Side-chain changes in an antibody against the molybdopterin synthase sulfur carrier subunit

The target is the molybdopterin synthase sulfur carrier subunit from Actinomycetota: MATVRFFAAAAEAAGTESEHVEADDLGSLLADLRERHGAELTRVLALSTVLHDGQYVADPALPLRHDAVLDVLPPFAGG

The starting binder is an antibody Fv with a heavy and a light chain: VH: EVTLKESGPALVKPTQTLTLTCTFSGFSLSTDDLFIGWIRQPPGKALEWLANIMVRGLRVYNPSLKNRLTISKDTSKNQVVLTMTNMDPVDTATYYCARFDSYSIDVWGQGTMVTVSS VL: DIQMTQSPSSLSASVGDRVTITCLASEDISDYLAWYQQKPGKAPKLLIYAASSLESGVPSRFSGSGSGTDYTLTISSLQPEDFATYYCQQYLLMIFTFGGGTKVEIK

Predicted complex (target, then binder):
């Protein structure tokens, strides 16, 4: 299972700082997160930088190993 | 008072590995909105972001340099270390350590000039 | 990646002139934009964050405006100490990118 870590507004929207997701690729992982957490996280994800093992990723076809770590980094409101 | 100071070699030969140390004081890396990163500037050219290190072991790298960069921290010494492999003359630049606050850069080090030459 | 296109690359102006510098993002960055001033031989200094918010200690003659992809730094009355190069930076993505810079020469 991949580990997803949520930062700042993403953690607030998900209601947790991390969770485990069973997914074969990035697209299915992000779809699962949107389904689990609904509209609040969906809006935050649209603005977020997603990192896979420290590297920026955007391709939904990106394969995920069972020990993958993903980080969800939304921009800050300011200040 | 917040300070950042870069240290490392002024001259590196092509193919060698550059190691730069940033020593910081006046704050800690304990929240999601404060982090330390590296930016470089070739003489007379634009700024280029290299890497950041954040809380919970998060490290982010410029994708164009991803296989050459490693960033780490030693919180007991208030130090962040950047390693860049396979240096080339085009990597000649001033290297800045910087503090990012809510992703904008609010504090810069004075910079250290690194020349890559035979 | 989000590309930042800054214009002009250089300009000359007289003391007291209004100076405008433009930064175009390759996609909507939702006001996640900063402006920096860099004087020769010095590190850059933050002027504006969140597109329009003035950093503490920055003179009020500096202002930022714009939205979406189009952003502007304005110096309402150019002073001799404003000779510098100015950079924009997007921070919507954690893959940070800078504009190419605008060199302001006072003449």
């Amino acid at each position: 299972m991949a580990t997803v870590r949520f930062f700042a507004a993403a953690a607030e929207a998900a209601g947790t700082e991390s969770e485990h997701v069973e997914a074969d690729d990035l697209g299915s992982l992000l779809a699962d997160l949107r389904e689990r957490h609904g509209a609040e996280l969906t809006r935050v994800l649209a603005l977020s930088t997603v990192l896979h093992d420290g590297q920026y990723v955007a391709d939904p076809a990106l394969p995920l190993r069972h020990d993958a770590v993903l980080d969800v980094l939304p921009p800050f409101a300011g200040g | 008072e917040v300070t950042l100071k870069e240290s490392g070699p002024a001259l590196v030969k092509p193919t060698q590995t550059l190691t730069l140390t940033c020593t910081f004081s006046g704050f800690s890396l304990s929240t999601d909105d404060l982090f330390i990163g590296w930016i470089r500037q070739p003489p007379g050219k634009a700024l280029e972001w290299l890497a950041n290190i954040m809380v919970r072991g998060l490290r982010v790298y410029n994708p164009s340099l991803k296989n050459r960069l490693t960033i780490s921290k030693d919180t007991s010494k208030n130090q962040v270390v950047l390693t860049m492999t396979n240096m080339d003359p085009v990597d000649t630049a001033t290297y800045y350590c910087a503090r990012f606050d809510s992703y904008s850069i609010d504090v810069w080090g004075q910079g250290t000039m690194v020349t890559v030459s035979s | 990646d989000i590309q930042m296109t800054q214009s002009p690359s250089s300009l000359s102006a007289s003391v007291g002139d209004r100076v405008t510098i433009t930064c175009l993002a390759s996609e909507d960055i939702s006001d996640y934009l900063a402006w920096y001033q860099q004087k020769p031989g010095k590190a850059p200094k933050l002027l504006i964050y969140a597109a329009s918010s003035l950093e503490s200690g920055v003179p009020s003659r500096f202002s930022g405006s714009g939205s979406g992809t189009d952003y502007t730094l304005t110096i309402s009355s150019l002073q001799p100490e404003d000779f510098a190069t100015y950079y924009c930076q997007q921070y919507l993505l954690m893959i940070f990118t800078f504009g190419g810079g605008t060199k302001v020469e006072i003449k």

Numbering runs sequentially along each chain, without an antibody scheme. Binder residues are labelled heavy or light, and all others belong to the target. The site spans strand residues such as Phe7, Thr49, Leu51 and Leu73, loop residues such as Glu17 and Tyr56, and the tail around Pro75 and Phe76. Every structure and binding effect described here is computed rather than measured. Each variant is compared with the baseline, the best design so far.

When heavy Leu34Val and heavy Tyr103Asn enter the binder, predicted affinity rises. Heavy position 34, in CDR-H1, has no steady target contact either way. In CDR-H3, asparagine still meets Phe76 but gives up the tyrosine's contact with Pro75 and hydrogen bond to the Pro74 backbone. Meanwhile, heavy Ser102 gains a hydrogen bond to the Ala77 backbone, and light Tyr49 reaches Gly78. Smaller side chains may let the tail settle better, though neither change can be credited alone. Both are carried forward.

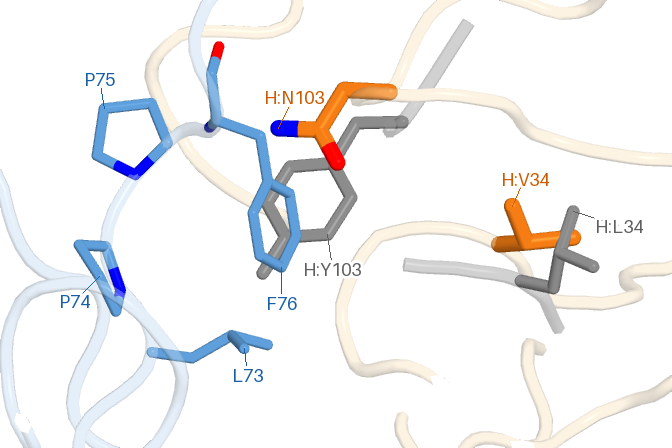
Heavy Tyr103Asn and Leu34Val with target Leu73 to Phe76, showing old side chains in gray, new ones in orange and target residues in blue. Here and below, any dashes link polar atoms that lie close in one sampled model; the text follows the consensus of the predictions, so the two can differ.

The variant carrying light Leu93Ile and light Ile95Gly is predicted to underperform the baseline. In CDR-L3, light Leu93 rests against Thr49 and Tyr56, which isoleucine only grazes, and glycine loses the contact of light Ile95 with Tyr56. Poorer nonpolar cover of that ring is a plausible cause. Neither change is kept.

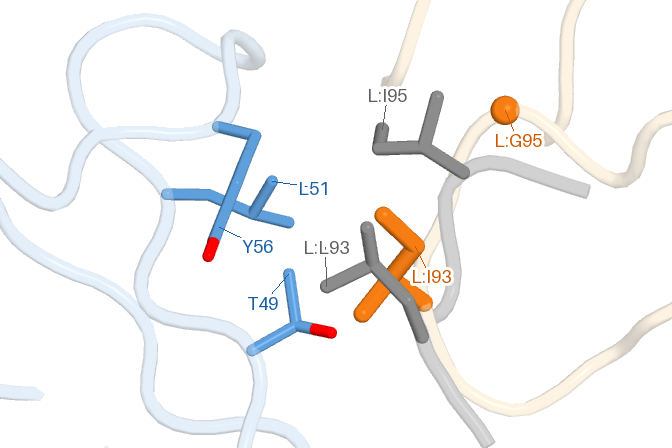
Light Leu93Ile and Ile95Gly with target Thr49, Leu51 and Tyr56.

Evaluated with heavy Asn103Phe, the binder is expected to bind more weakly than the baseline. Phenylalanine keeps Phe76 and adds Pro75, but heavy Met54 loses Phe76, and light Tyr49 loses Gly78 and Gly79. A ring here seems to gain its contact at the expense of other residues, and asparagine stays.

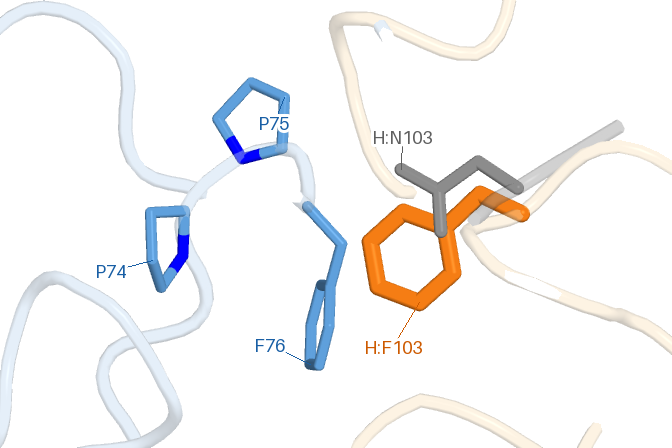
Heavy Asn103Phe with target Pro74, Pro75 and Phe76.

In this binder, heavy Asp33Tyr with heavy Leu58Ala reduces predicted binding. The CDR-H1 tyrosine retains Phe76, reaches Ala8 and hydrogen-bonds to Glu12. In CDR-H2, alanine keeps Phe7 and Asp71 but falls short of Leu73. Heavy Asp32 and heavy Met54 also leave Phe76, and the bond to Ala77 disappears. Lost hydrophobic packing may outweigh the tyrosine's gains, and the pair is dropped.

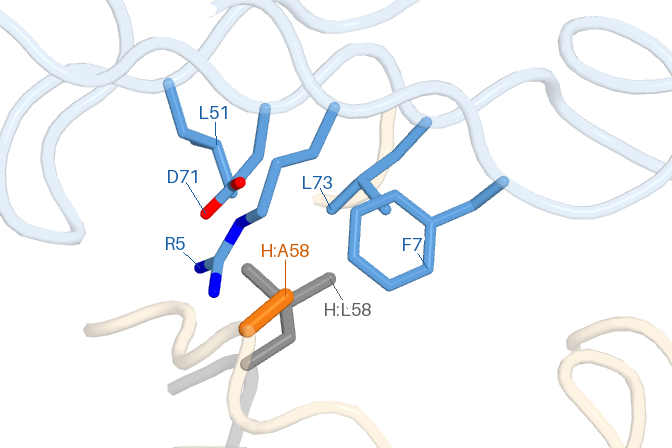
Heavy Leu58Ala with target Phe7, Leu51, Asp71 and Leu73.

When heavy Arg56Asn is put into CDR-H2, computed affinity falls. Arginine lies along Phe7 and Glu17, hydrogen-bonds to the backbones of Phe6 and Glu17, and bonds to Arg5 through its own backbone. Asparagine retains only the Phe7 contact, and heavy Asp32 loses its packing against Phe7 and Ala8. Although polar, asparagine is probably too short to sustain this network, so arginine stays.

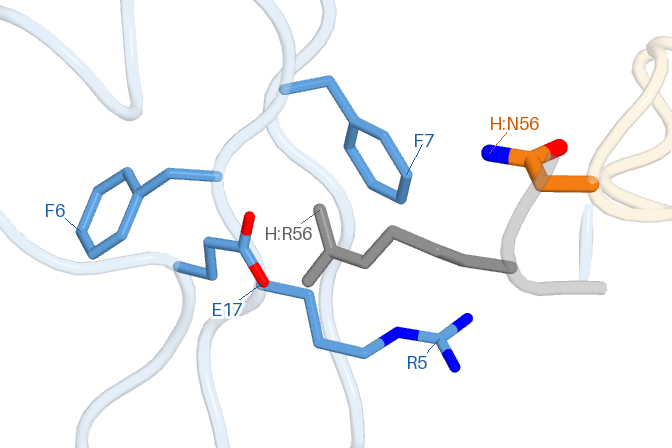
Heavy Arg56Asn with target Arg5, Phe6, Phe7 and Glu17.

A binder carrying light Leu93Ser and light Ile95Leu trails the baseline in modelled binding. Leucine at light position 95 still meets Tyr56, but serine leaves that ring and only brushes Thr49. Heavy Asp32 also loses Phe76. A small polar group seems a poor substitute for leucine's hydrocarbon surface, although the pairing leaves the cause open. The baseline stands.

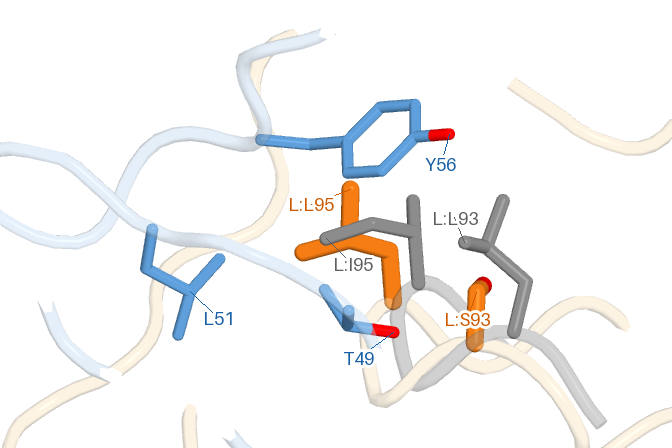
Light Leu93Ser and Ile95Leu with target Thr49, Leu51 and Tyr56.

Evaluated together, heavy Asp33Val and heavy Asn103Leu give far weaker predicted binding than the baseline. Both replace polar residues that touch Phe76 with nonpolar ones. The variant cannot be placed reliably on the target, so there are no new contacts to explain the loss. Both changes are discarded.

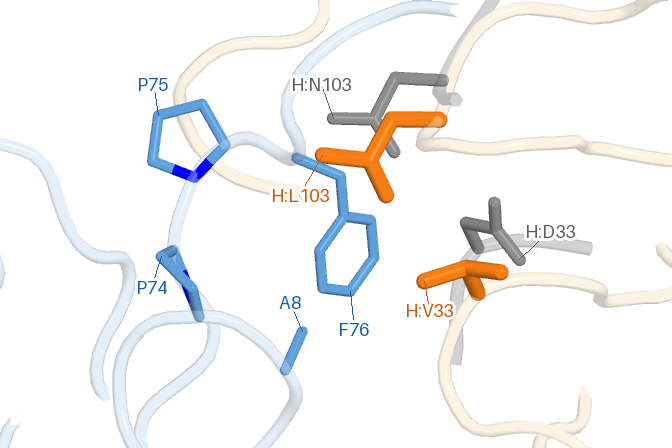
Heavy Asn103Leu and Asp33Val with target Ala8, Pro74, Pro75 and Phe76.

In this binder, light Met94Tyr leaves predicted binding about the same. Tyrosine preserves this CDR-L3 residue's backbone hydrogen bond to Thr49 and its packing against Thr49, Leu73 and Phe76. It adds a hydrogen bond to the Pro74 backbone, while heavy Met54 loses Phe76. The gain and loss may cancel, and the baseline keeps methionine.

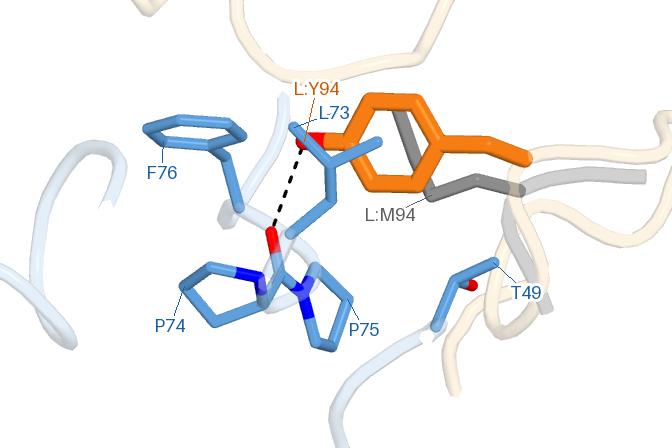
Light Met94Tyr with target Thr49 and Leu73 to Phe76.

When heavy Phe35Leu is introduced into CDR-H1, predicted affinity rises. Phenylalanine only skims Phe76, whereas leucine sits against it, and heavy Met54 gains Phe7. In exchange, heavy Asp32 and heavy Asp33 leave Phe76, and heavy Ser102 loses its bond to Ala77. The smaller, more flexible hydrophobe apparently fits the target's ring well enough to offset those losses. It joins the baseline.

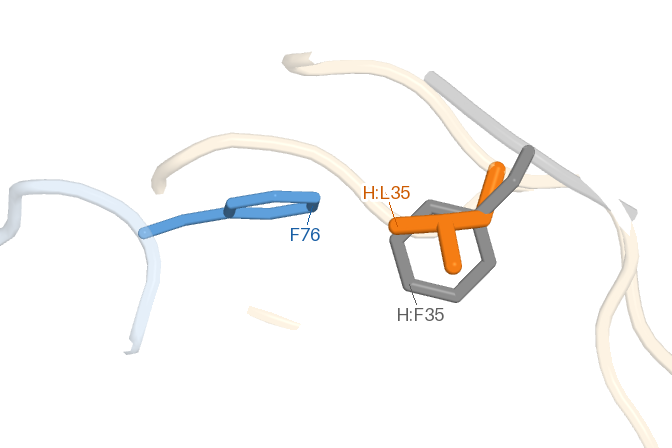
Heavy Phe35Leu with target Phe76.

The variant carrying heavy Ser102Trp underperforms this baseline in computed binding. The CDR-H3 serine lightly touches Phe76, Ala77 and Gly78, while tryptophan presses against Pro75 and Phe76 and forms a backbone-to-backbone hydrogen bond with Ala77. These richer contacts do not explain the decline. Serine is retained.

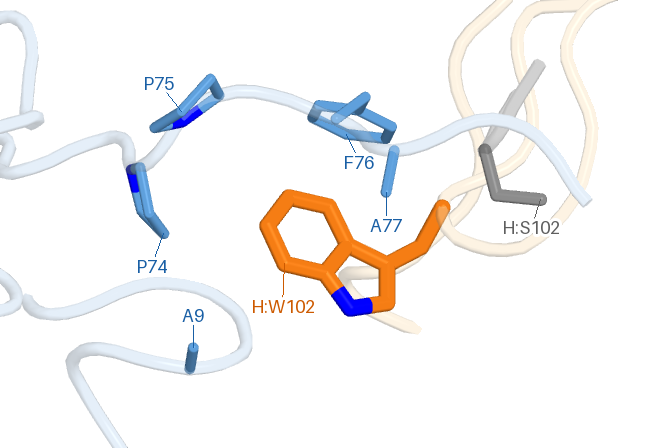
Heavy Ser102Trp with target Ala9 and Pro74 to Ala77.

Evaluated with light Tyr32Leu, the binder is predicted to bind far more weakly. The CDR-L1 tyrosine lies against Pro75, but leucine finds no lasting contact and the binder shifts on the target. Heavy Ser102 gains Phe76, while heavy Asp32 and heavy Met54 lose Phe7 and light Leu92 loses Leu47. Aromatic rings stack well on proline, and this pairing may help orient the whole Fv. Tyrosine stays.

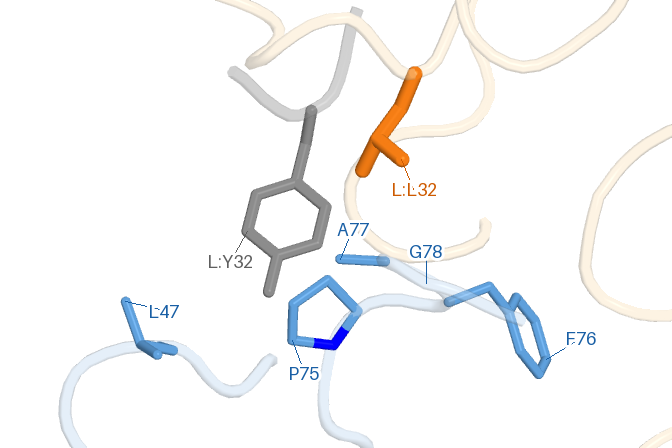
Light Tyr32Leu with target Leu47 and Pro75 to Gly78.

In this binder, heavy Asp32Tyr with heavy Arg56Ile lowers expected binding. Both new side chains touch Phe7, as the old ones do. However, the CDR-H1 aspartate's hydrogen bond to the Ala8 backbone disappears, along with the arginine's hydrogen bonds and its salt bridge to Glu17. This part of the target seems to need polar partners as well as packing. Neither change is kept.

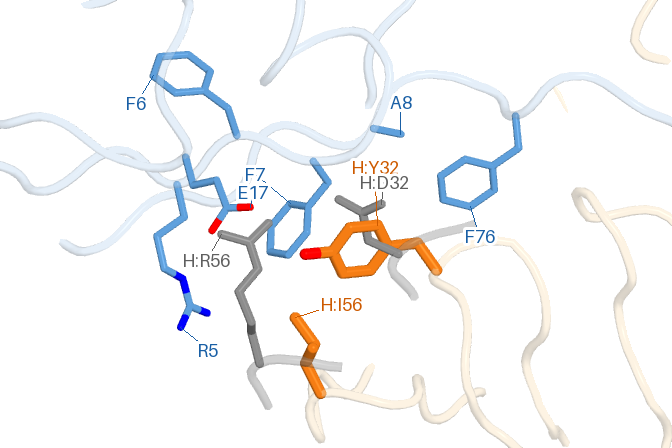
Heavy Arg56Ile and Asp32Tyr with target Arg5 to Ala8, Glu17 and Phe76.

When heavy Asp101Thr goes into CDR-H3, modelled affinity rises. Both residues merely graze Phe76, so direct contact does not explain the gain. Elsewhere, light Met94 reaches Pro75, while heavy Asp32 loses Phe7 and light Leu92 loosens from Leu47. Removing a charge near a nonpolar ring may help, as might an adjustment of the loop. Threonine is carried forward.

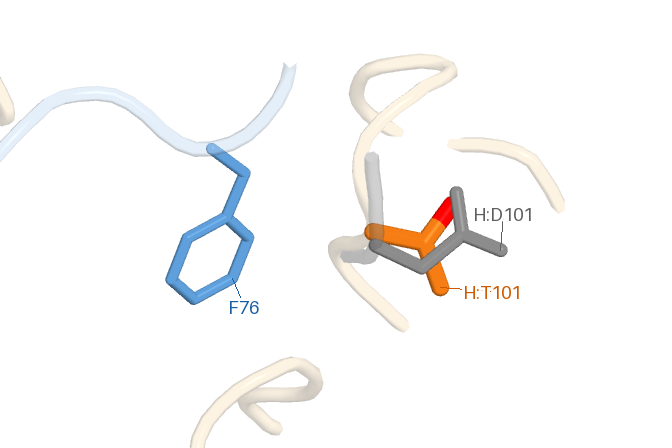
Heavy Asp101Thr with target Phe76.

A variant carrying heavy Val34Leu and light Leu92His falls far below the baseline in predicted binding. The restored heavy leucine skims Phe76, as valine does. In CDR-L3, histidine loses the slight contacts of light Leu92 with Leu47, Thr49 and Pro75. Nearby, light Met94 loses its backbone bond to Thr49 and its packing against Pro75 and Phe76. New heavy-chain contacts with Phe7 and Gln55 do not compensate. A disturbed CDR-L3 is a plausible cause, though neither change is isolated, and both are dropped.

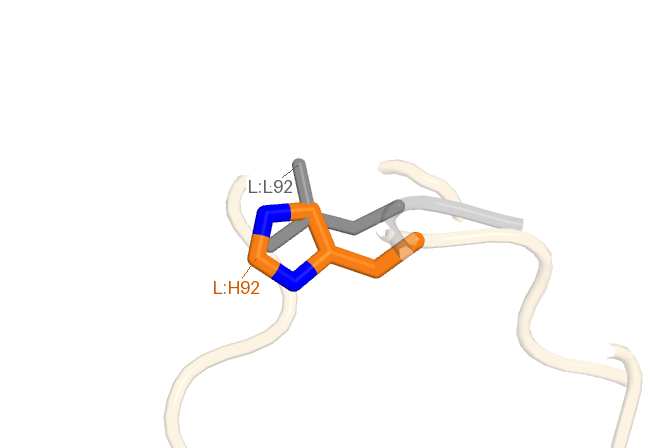
Light Leu92His, with the old binder laid onto the new pose and no target residue close enough to draw.

Evaluated alone, heavy Val34Tyr gives weaker computed binding than the baseline. Tyrosine, like valine, hardly meets Phe76. Heavy Val55 gains Phe7, while heavy Leu58 loses Leu51. The effect appears indirect, perhaps because the larger side chain nudges CDR-H2, and valine stays.

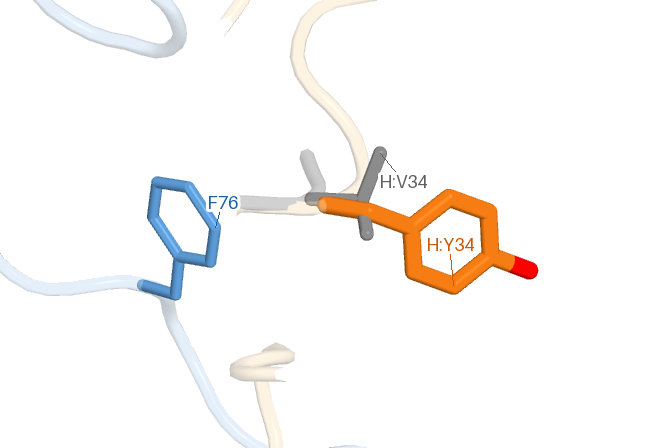
Heavy Val34Tyr with target Phe76.

In this binder, heavy Leu58Val with light Ile95Pro sharply reduces predicted binding. In the baseline, heavy Leu58 spans Phe7, Leu51, Asp71 and Leu73, and light Ile95 meets Tyr56. The variant has no dependable modelled position, so its contacts are unknown. Valine's shorter reach and proline's constrained backbone could each contribute. The baseline is unchanged.

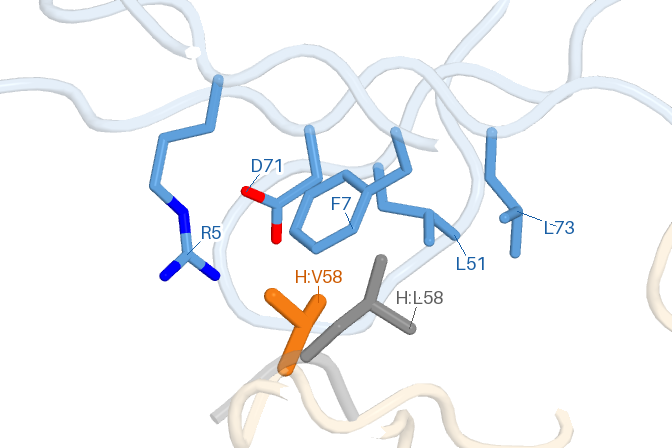
Heavy Leu58Val, with the variant laid onto the earlier design's pose, beside target Phe7, Leu51, Asp71 and Leu73.

The best design combines heavy Leu34Val, heavy Phe35Leu, heavy Asp101Thr and heavy Tyr103Asn. It is predicted to bind far better than the start, with a confidently modelled interface.

Its sequence is: VH: EVTLKESGPALVKPTQTLTLTCTFSGFSLSTDDVLIGWIRQPPGKALEWLANIMVRGLRVYNPSLKNRLTISKDTSKNQVVLTMTNMDPVDTATYYCARFTSNSIDVWGQGTMVTVSS VL: DIQMTQSPSSLSASVGDRVTITCLASEDISDYLAWYQQKPGKAPKLLIYAASSLESGVPSRFSGSGSGTDYTLTISSLQPEDFATYYCQQYLLMIFTFGGGTKVEIK

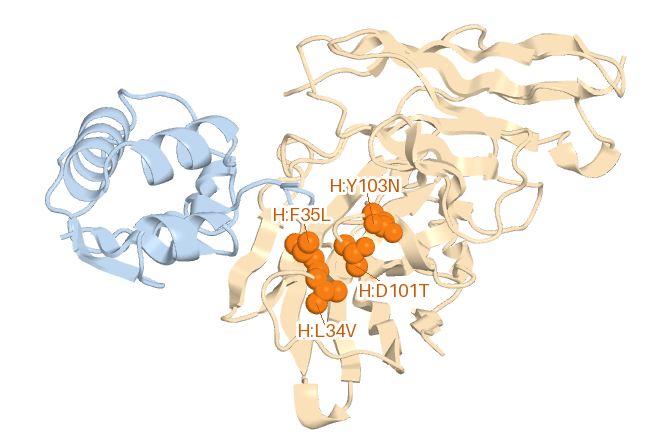
The whole final complex, with the target in pale blue, the binder in pale orange and side chains that differ from the start as orange spheres.

Against this target, the predictions favor polar anchors beside a broad hydrophobic contact. Heavy Arg56 supplies a long, positively charged partner for Glu17 and bonds to the backbone near Phe7, while heavy Asp32 bonds to the Ala8 backbone. Nonpolar heavy Met54, heavy Leu58 and heavy Val60 together cover Phe7, Leu51 and Leu73. Aliphatic light Leu93 and light Ile95 cover Tyr56, and light position 94, which bonds to Thr49 through its backbone, accepts methionine or tyrosine.

At the tail, the predictions favor aromatic light Tyr32 against Pro75, and modest side chains around Phe76: leucine at heavy 35, threonine at heavy 101, serine at heavy 102 and asparagine at heavy 103. They disfavor large rings at heavy 34, 102 and 103, even where these add contacts, and the loss of heavy Arg56 or light Tyr32. On the less direct evidence of paired changes, they also disfavor shortening heavy Leu58 or making the CDR-L3 leucines polar.